Client: My target is the PhiH1 repressor from Halobacteriales, or possibly one domain of it: MRHSASWQNLWDDRILEIASLDDDGVVSVGDLSNHDLIRTSRSTVSRRCKKLAEHGLFRRVAEGVYVITDEGRGYLEGEYDVDQGIWLDQNQAEDGPTGPDAGTEEANGA

My starting binder is a nanobody, numbered sequentially along its chain: QVQLQESGGGLVQPGGSLRLSCAASGTVYSLGIMGWYRQAPGKERELVASIFPGGDLEYAESVEGRFTISRDNVKNTLYLQMNSLKPEDTAMYYCRDYKTKSWGQGTQVTVSS

Computed backbone of the complex, before any changes:
């Protein structure tokens, strides 16, 4: 399950998914704009890539060229919450096989 | 190099059904994108259906409600179930793997009385 934020639009997932297929995680606005699965304008693609980079899901490596970040991959896998900006995978097993030791579940608040 | 092999095409009457298969050798797609395309004589190749790693499915307007894309992750096989076939569905059908940018050789579908 992916944990998206309100600023995302429908093309953001498609762009991230396409980038994740590249061995180096690299994608360009030009290639995306000509991609059969991206059925929107070049200007929209450019704006979405910039937005993804502003929120840490892409990193810009040259004009019009981006690489997907660990956070971007984590979002696709449901491990990174884009809205809260936090990683989720380490806290998902709070009631695991520890059973009776659950008496320590009230961690020190921060 | 990844190899894609389509099968299941043939001659069918209007209103009939066919199920296309595309076997992908040696490929595992935990985040994979795959699709079906078709090309009729004298026309440009067009996207028919896509399947995304998040479980989303997308269809061309002309086939929505009649075609169903699916994937068997155990067999590494992509399917296209085609129901209520029409003469305008006549085309060479190709599968595509977006990770390797590979195409299959195609399977002919002919809808004719």
């Amino acid at each position: 399950m992916r944990h998206s934020a309100s600023w995302q639009n429908l093309w953001d997932d498609r762009i991230l998914e396409i980038a994740s297929l590249d061995d180096d995680g690299v994608v360009s606005v030009g290639d995306l704009s000509n991609h059969d699965l991206i059925r929107t304008s070049r200007s929209t693609v450019s704006r979405r890539c910039k937005k993804l980079a502003e929120h840490g899901l892409f990193r810009r490596v040259a004009e019009g060229v981006y690489v997907i970040t660990d956070e971007g991959r984590g979002y696709l896998e449901g491990e990174y919450d884009v809205d809260q900006g936090i990683w989720l995978d380490q806290n998902q097993a709070e009631d695991g096989p520890t059973g009776p030791d659950a008496g320590t579940e009230e961690a020190n608040g921060a | 190099q990844v190899q894609l092999q389509e099968s299941g095409g043939g001659l069918v009457q209007p209103g009939g059904s066919l199920r296309l298969s595309c076997a992908a050798s040696g490929t595992v797609y935990s985040l994979g994108i795959m699709g079906w395309y078709r090309q009729a004589p004298g026309k440009e190749r067009e996207l028919v259906a896509s399947i995304f790693p998040g479980g989303d499915l997308e269809y061309a307007e002309s086939v929505e409600g009649r075609f169903t894309i699916s994937r068997d992750n155990v067999k590494n096989t992509l399917y296209l179930q085609m129901n209520s076939l029409k003469p305008e569905d006549t085309a060479m059908y190709y599968c595509r793997d977006y990770k390797t940018k590979s195409w299959g050789q195609g399977t002919q579908v002919t809808v004719s009385s």

How does it sit?

Consultant: Every structure here, like every gain, loss or tie, is computed rather than measured. The binder's Ile33, in CDR1, rests against the target's Glu17, Ile18, Leu21 and Leu37. In CDR2, Phe52 lies on the target's Arg14, Glu17 and Leu37, and Pro53 meets Glu17. The binder's Asp56 and Glu58 form salt bridges to Arg14, with Glu58 also reaching Arg39. Framework Tyr37 hydrogen-bonds to the target's Asp36. In CDR3, Tyr98 covers the target's His35 and Leu37, and Lys99 leans on Leu21. This design is our reference until a mutant beats it.

Client: Does threonine in place of the binder's Lys99 strengthen binding?

Consultant: No, predicted binding gets weaker, so the reference stays. Lysine's long carbon chain lies against the target's Leu21, and threonine may be too short to replace it. The mutant has no reliable placement to confirm that.

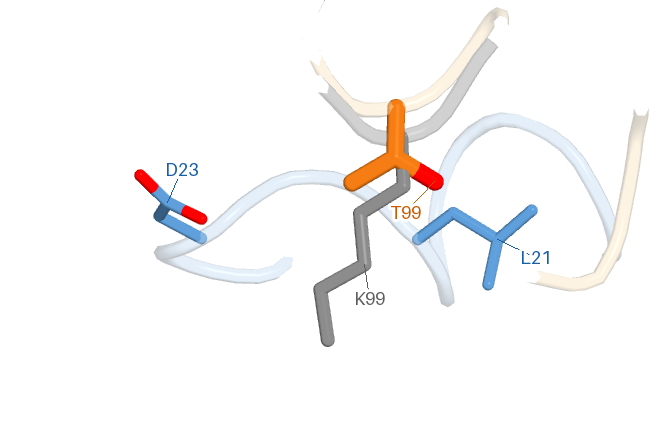
Threonine in place of Lys99 near the target's Leu21 and Asp23, with the old side chain gray, the new one orange and target residues blue. Throughout, dashed lines are the polar contacts of just the one model drawn; the discussion ignores those that don't recur across predictions.

Client: Is a mutant with serine in place of Gly54 and phenylalanine in place of Tyr98 predicted to bind more strongly?

Consultant: Yes, it appears to, and it becomes the reference. Phe98 covers the target's His35 and Leu37 as tyrosine does, suggesting the hydroxyl is dispensable. Ser54, like glycine, only grazes the target's Arg2 and Glu17, and now brushes Arg14. Such similar contacts don't explain the gain or credit either swap.

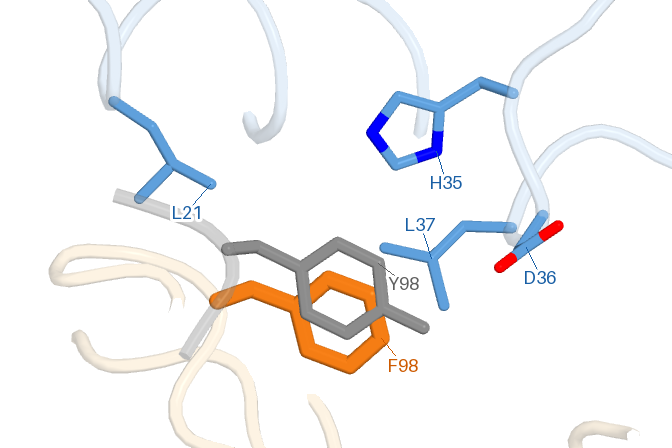
Phenylalanine in place of Tyr98, with the target's Leu21, His35, Asp36 and Leu37.

Client: Do phenylalanine in place of Ile33 and asparagine in place of Arg96 weaken or strengthen the association?

Consultant: They weaken it greatly in the prediction, leaving no trustworthy pose. The reference's Ile33 nestles among the target's Glu17, Leu21 and Leu37, while Arg96, in CDR3, hardly reaches Asp36. A ring might crowd the first site, but this mutant cannot separate the swaps.

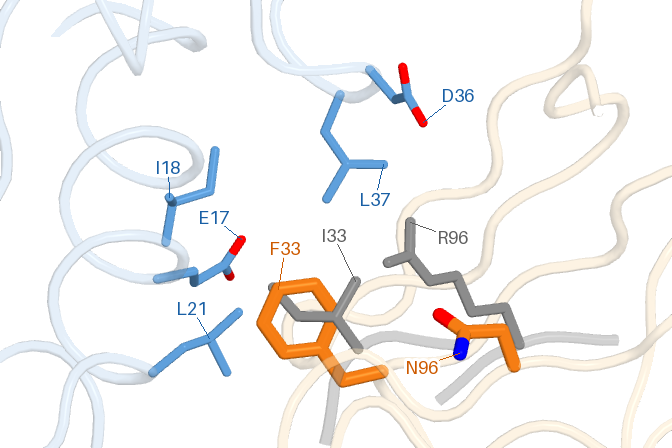
Phenylalanine in place of Ile33 and asparagine in place of Arg96, with the target's Glu17, Ile18, Leu21, Asp36 and Leu37.

Client: Is the interaction likely to be reinforced by leucine in place of both Phe52 and Phe98?

Consultant: No, it is likely to be badly undermined, and the binder's position becomes uncertain. Both reference rings touch the target's Leu37, with Phe52 also on Arg14 and Phe98 on His35. Leucine stays hydrophobic but lacks their broad, flat faces, which may matter at either site.

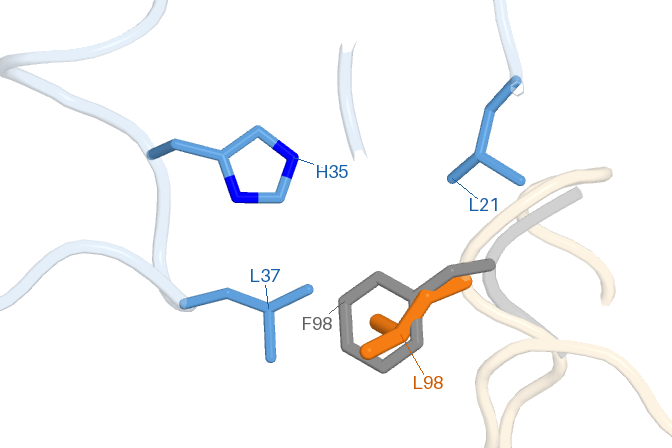
Leucine in place of Phe98, laid onto the earlier design's pose, with the target's Leu21, His35 and Leu37.

Client: Should I prioritize isoleucine in place of Phe98?

Consultant: No, deprioritize it; predicted binding falls steeply, with no dependable pose. This swap stands alone, so hydrophobicity seems insufficient here. A branched side chain probably cannot cover the target's His35 and Leu37 as a ring does.

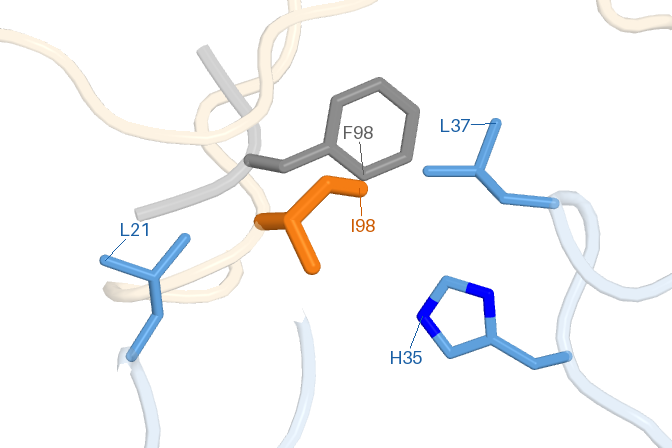
Isoleucine in place of Phe98, with the target's Leu21, His35 and Leu37.

Client: Do tyrosine in place of Ser54 and glutamate in place of Asp56 strengthen binding?

Consultant: No, modelled binding gets weaker, and the pose is unresolved. Tyrosine adds bulk where serine just skims the target's Arg2, Arg14 and Glu17. Glutamate keeps the charge behind Asp56's salt bridge to Arg14 but holds it farther out. Either could be responsible.

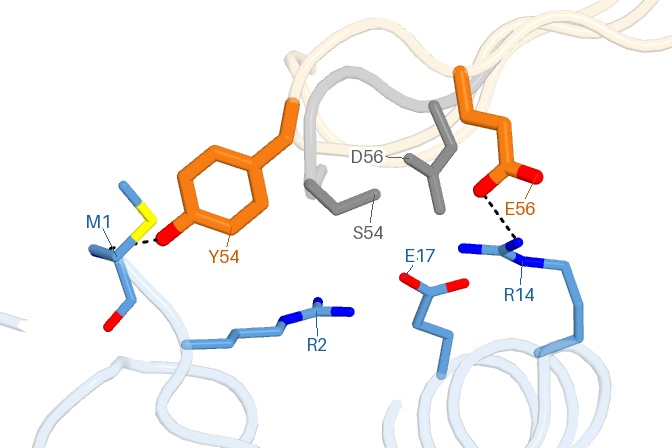
Tyrosine in place of Ser54 and glutamate in place of Asp56, with the target's Met1, Arg2, Arg14 and Glu17.

Client: Is a mutant with alanine in place of Asp56 and aspartate in place of Lys99 predicted to bind more strongly?

Consultant: No, it appears to bind far more weakly, without a credible pose. Alanine cannot keep the salt bridge to the target's Arg14. Aspartate replaces the long chain lying on Leu21 and brings negative charge near the target's Asp23. Both are plausible costs.

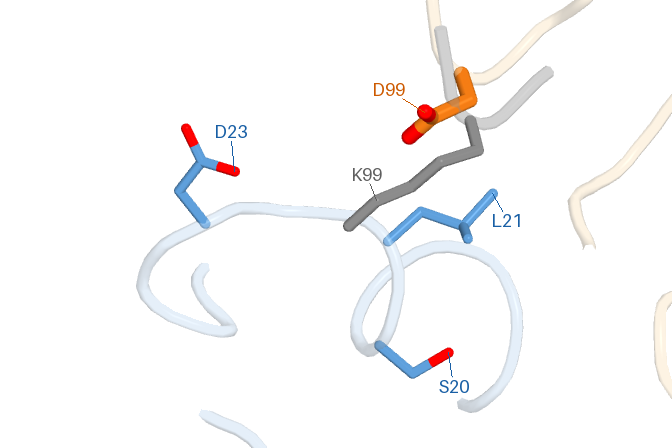
Aspartate in place of Lys99, with the target's Ser20, Leu21 and Asp23.

Client: Does isoleucine in place of Pro53 weaken or strengthen the association?

Consultant: It strengthens it greatly in the prediction, giving us a new reference. Proline makes only glancing contact with the target's Arg2 and Glu17, whereas Ile53 presses against Glu17 and forms a backbone hydrogen bond to it. The binder's Ser54 gains such a bond too, and Ile33 picks up the target's Ile18. Proline has no backbone NH to donate, so replacing it probably lets the loop grip Glu17's carboxylate.

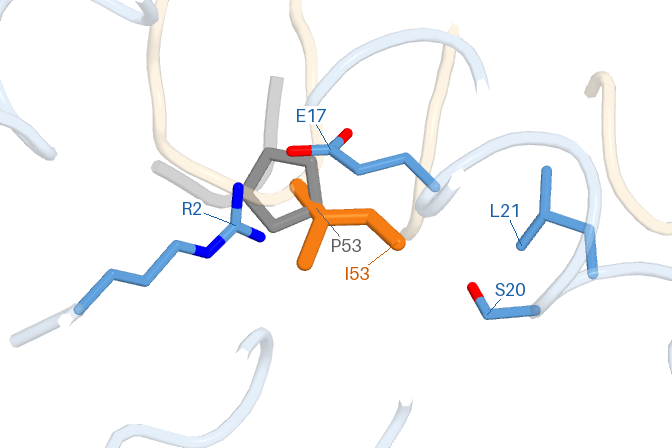
Isoleucine in place of Pro53, with the target's Arg2, Glu17, Ser20 and Leu21.

Client: Is the interaction likely to be reinforced by tyrosine in place of Phe52 and arginine in place of Ile53?

Consultant: No, it is likely to be severely undermined. The binder shifts, and Arg53 pairs with the target's Glu77. Tyr52 keeps Arg14 and Leu37 but leaves Glu17, both backbone bonds to Glu17 disappear, and Ile33 loses the target's Ile18. The new salt bridge seems poor compensation.

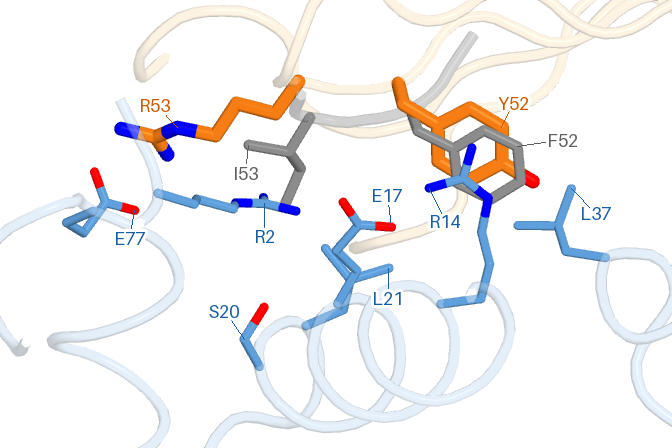
Tyrosine in place of Phe52 and arginine in place of Ile53, with target residues including Arg14, Glu17, Leu37 and Glu77.

Client: Should I prioritize tyrosine in place of Ile53 together with leucine in place of Asp56?

Consultant: No, deprioritize them; expected binding drops sharply. Tyr53 retains the backbone bond to the target's Glu17 but loses isoleucine's snug contact. Leu56 touches Arg14 without pairing with its charge. Evidently that backbone bond cannot offset these combined changes.

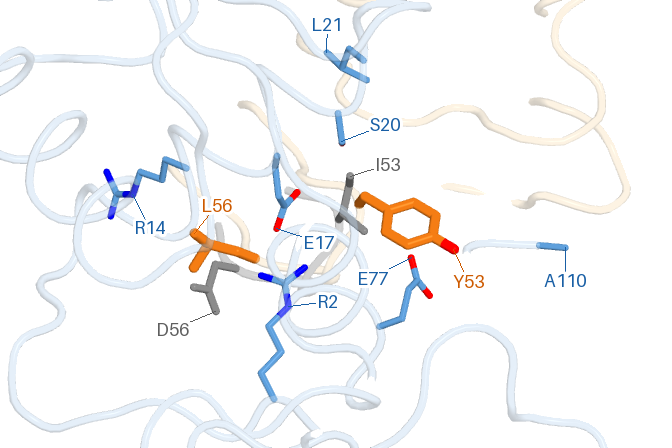
Tyrosine in place of Ile53 and leucine in place of Asp56, with target residues including Arg2, Arg14 and Glu17.

Client: Do threonine in place of Ile33 and glycine in place of Phe52 strengthen binding?

Consultant: No, predicted binding gets much weaker, and no convincing pose emerges. Together the reference side chains cover the target's Arg14, Glu17, Ile18, Leu21 and Leu37. Making one smaller and more polar while removing the other probably hollows out the interface.

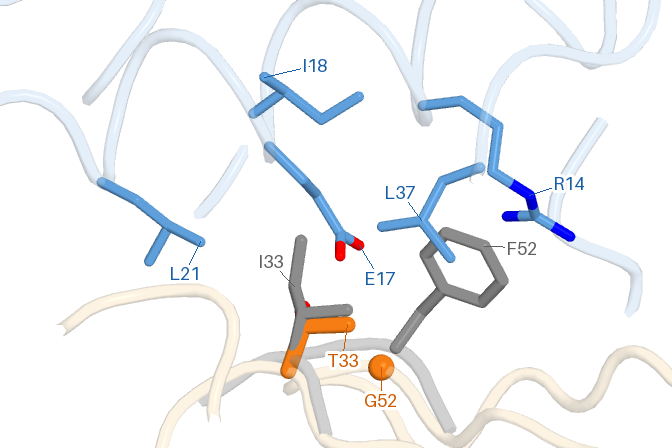
Threonine in place of Ile33 and glycine in place of Phe52, laid onto the earlier design's pose, with the target's Arg14, Glu17, Ile18, Leu21 and Leu37.

Client: Is a mutant with methionine in place of Glu58 predicted to bind more strongly?

Consultant: No, it appears comparable, so the reference is unchanged. Glutamate's salt bridge to the target's Arg14 gives way to methionine lying against Leu37 and Arg39. That contact may repay the loss, especially with the binder's Asp56 still available to Arg14.

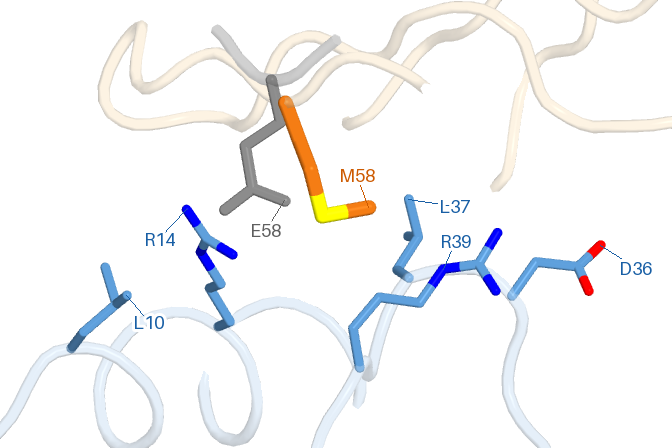
Methionine in place of Glu58, with the target's Leu10, Arg14, Asp36, Leu37 and Arg39.

Client: Does serine in place of Phe98 weaken or strengthen the association?

Consultant: It weakens the modelled association greatly. Serine gives up the target's His35 and Leu37 and merely brushes Leu21. The binder's Tyr37 also stops resting against Asp36. Although Ile53 gains contact with Leu21, that apparently cannot replace the ring.

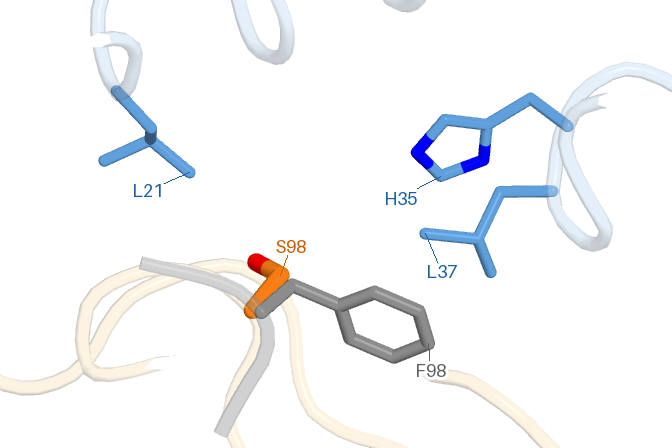
Serine in place of Phe98, with the target's Leu21, His35 and Leu37.

Client: Is the interaction likely to be reinforced by tryptophan in place of Asp56 and phenylalanine in place of Glu58?

Consultant: No, it is likely to be heavily undermined. Trp56 lies on the target's Arg14 and Phe58 on Arg39, but both salt bridges to Arg14 vanish and the binder moves. Ser54 gains a hydrogen bond to the target's Glu17, without rescuing it. Arg14 may need an acidic partner, though the added bulk could also hurt.

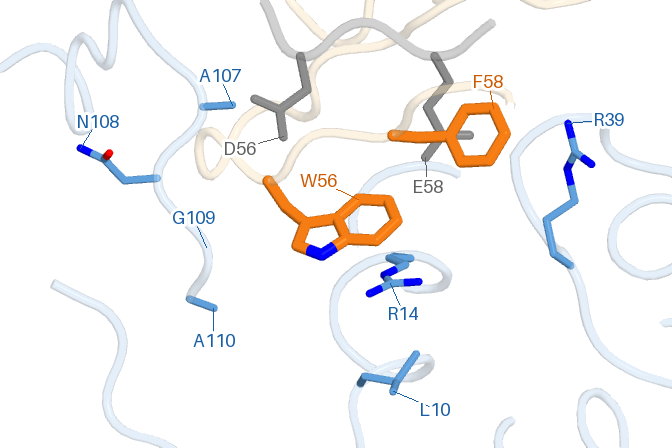
Tryptophan in place of Asp56 and phenylalanine in place of Glu58, with target residues including Leu10, Arg14 and Arg39.

Client: Should I prioritize phenylalanine in place of Ile33 on its own?

Consultant: No, deprioritize it; predicted binding plunges and the placement is unreliable. Isoleucine fits among the target's Glu17, Ile18, Leu21 and Leu37, where a ring is probably too large. This swap could therefore account for the earlier loss alongside Asn96, although the reference has changed since.

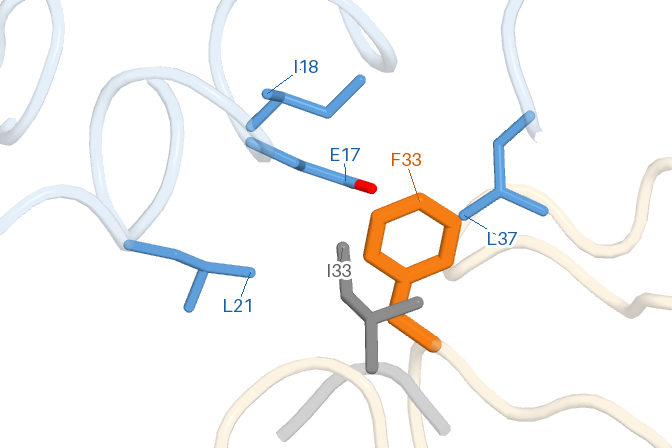
Phenylalanine in place of Ile33, with the target's Glu17, Ile18, Leu21 and Leu37.

Client: Do glycine in place of Ser30 and leucine in place of Gly32 strengthen binding?

Consultant: Yes, they strengthen predicted binding, and this mutant becomes the reference. Neither original CDR1 residue touches the target consistently, nor does Gly30. Leu32, however, settles against the target's Leu21, while Ile33 lets go of Leu37. The leucine pairing is an attractive hydrophobic explanation, but Gly30 might help by altering the loop.

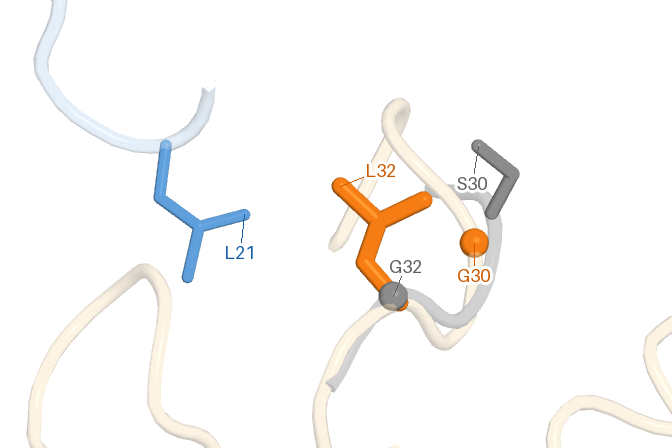
Glycine in place of Ser30 and leucine in place of Gly32, with the target's Leu21.

Client: Is a mutant with tryptophan in place of Phe52 and asparagine in place of Phe98 predicted to bind more strongly?

Consultant: No, it appears to bind more weakly. Trp52 keeps the target's Arg14, Glu17 and Leu37 and adds Ile18, while Asn98 keeps Leu37 but loses His35. The binder's Leu47 and Ser50 gain contact with Leu37, and Arg96 forms a salt bridge to Asp36 as Tyr37 loses its hydrogen bond there. Losing the ring at 98 fits the earlier declines, but tryptophan's own effect is unknown.

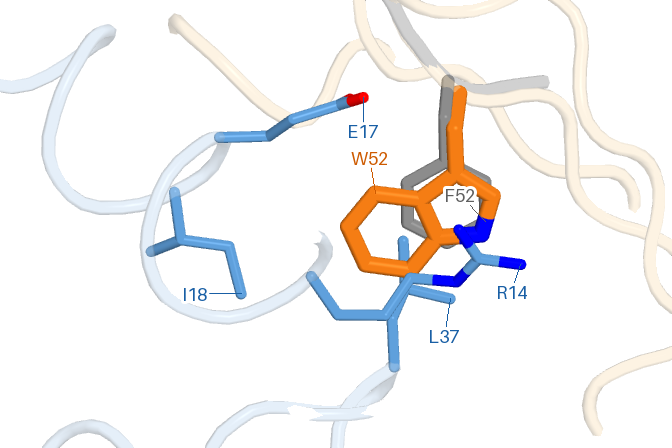
Tryptophan in place of Phe52, with the target's Arg14, Glu17, Ile18 and Leu37.

Client: Which design comes out best overall?

Consultant: The reference carrying Gly30, Leu32, Ile53, Ser54 and Phe98, with a confidently modelled interface and predicted binding far above the start: QVQLQESGGGLVQPGGSLRLSCAASGTVYGLLIMGWYRQAPGKERELVASIFISGDLEYAESVEGRFTISRDNVKNTLYLQMNSLKPEDTAMYYCRDFKTKSWGQGTQVTVSS

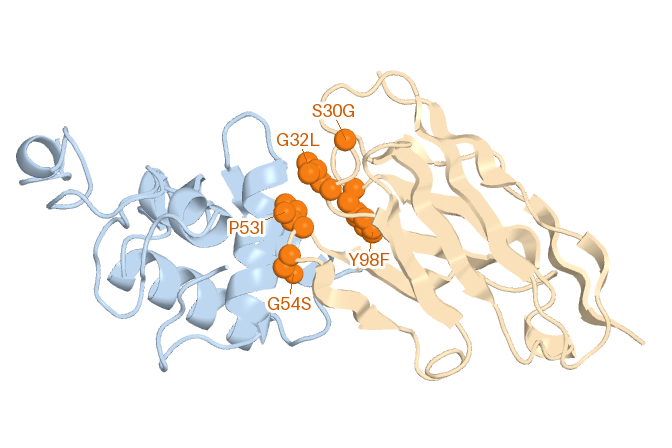
The whole final complex, with the target pale blue, the binder pale orange and side chains that differ from the start as orange spheres.

Client: What does this target want from a binder?

Consultant: The predictions favor close cover of its helix from Arg14 to Leu21 and its loop from His35 to Leu37. On the binder, that means compact, hydrophobic Ile33 against the helix, Phe52 spanning helix and loop, and an aromatic ring at 98 over His35 and Leu37. Framework Tyr37 and Leu47 meet the target's Asp36.

The clearest single gain is Ile53, which with Ser54 offers backbone hydrogen bonds to the target's Glu17. The predictions also favor Asp56 facing Arg14, though it is only ever swapped alongside something else, while 58 accepts glutamate or methionine. Leu32, which arrives with Gly30, covers the target's Leu21. So does the long Lys99, which in the final model also bonds to Leu21's backbone and forms a salt bridge with Asp23.

They disfavor phenylalanine at 33, proline at 53, a nonaromatic residue at 98, shortening Lys99, and replacing both acids that face the target's Arg14 with bulky rings.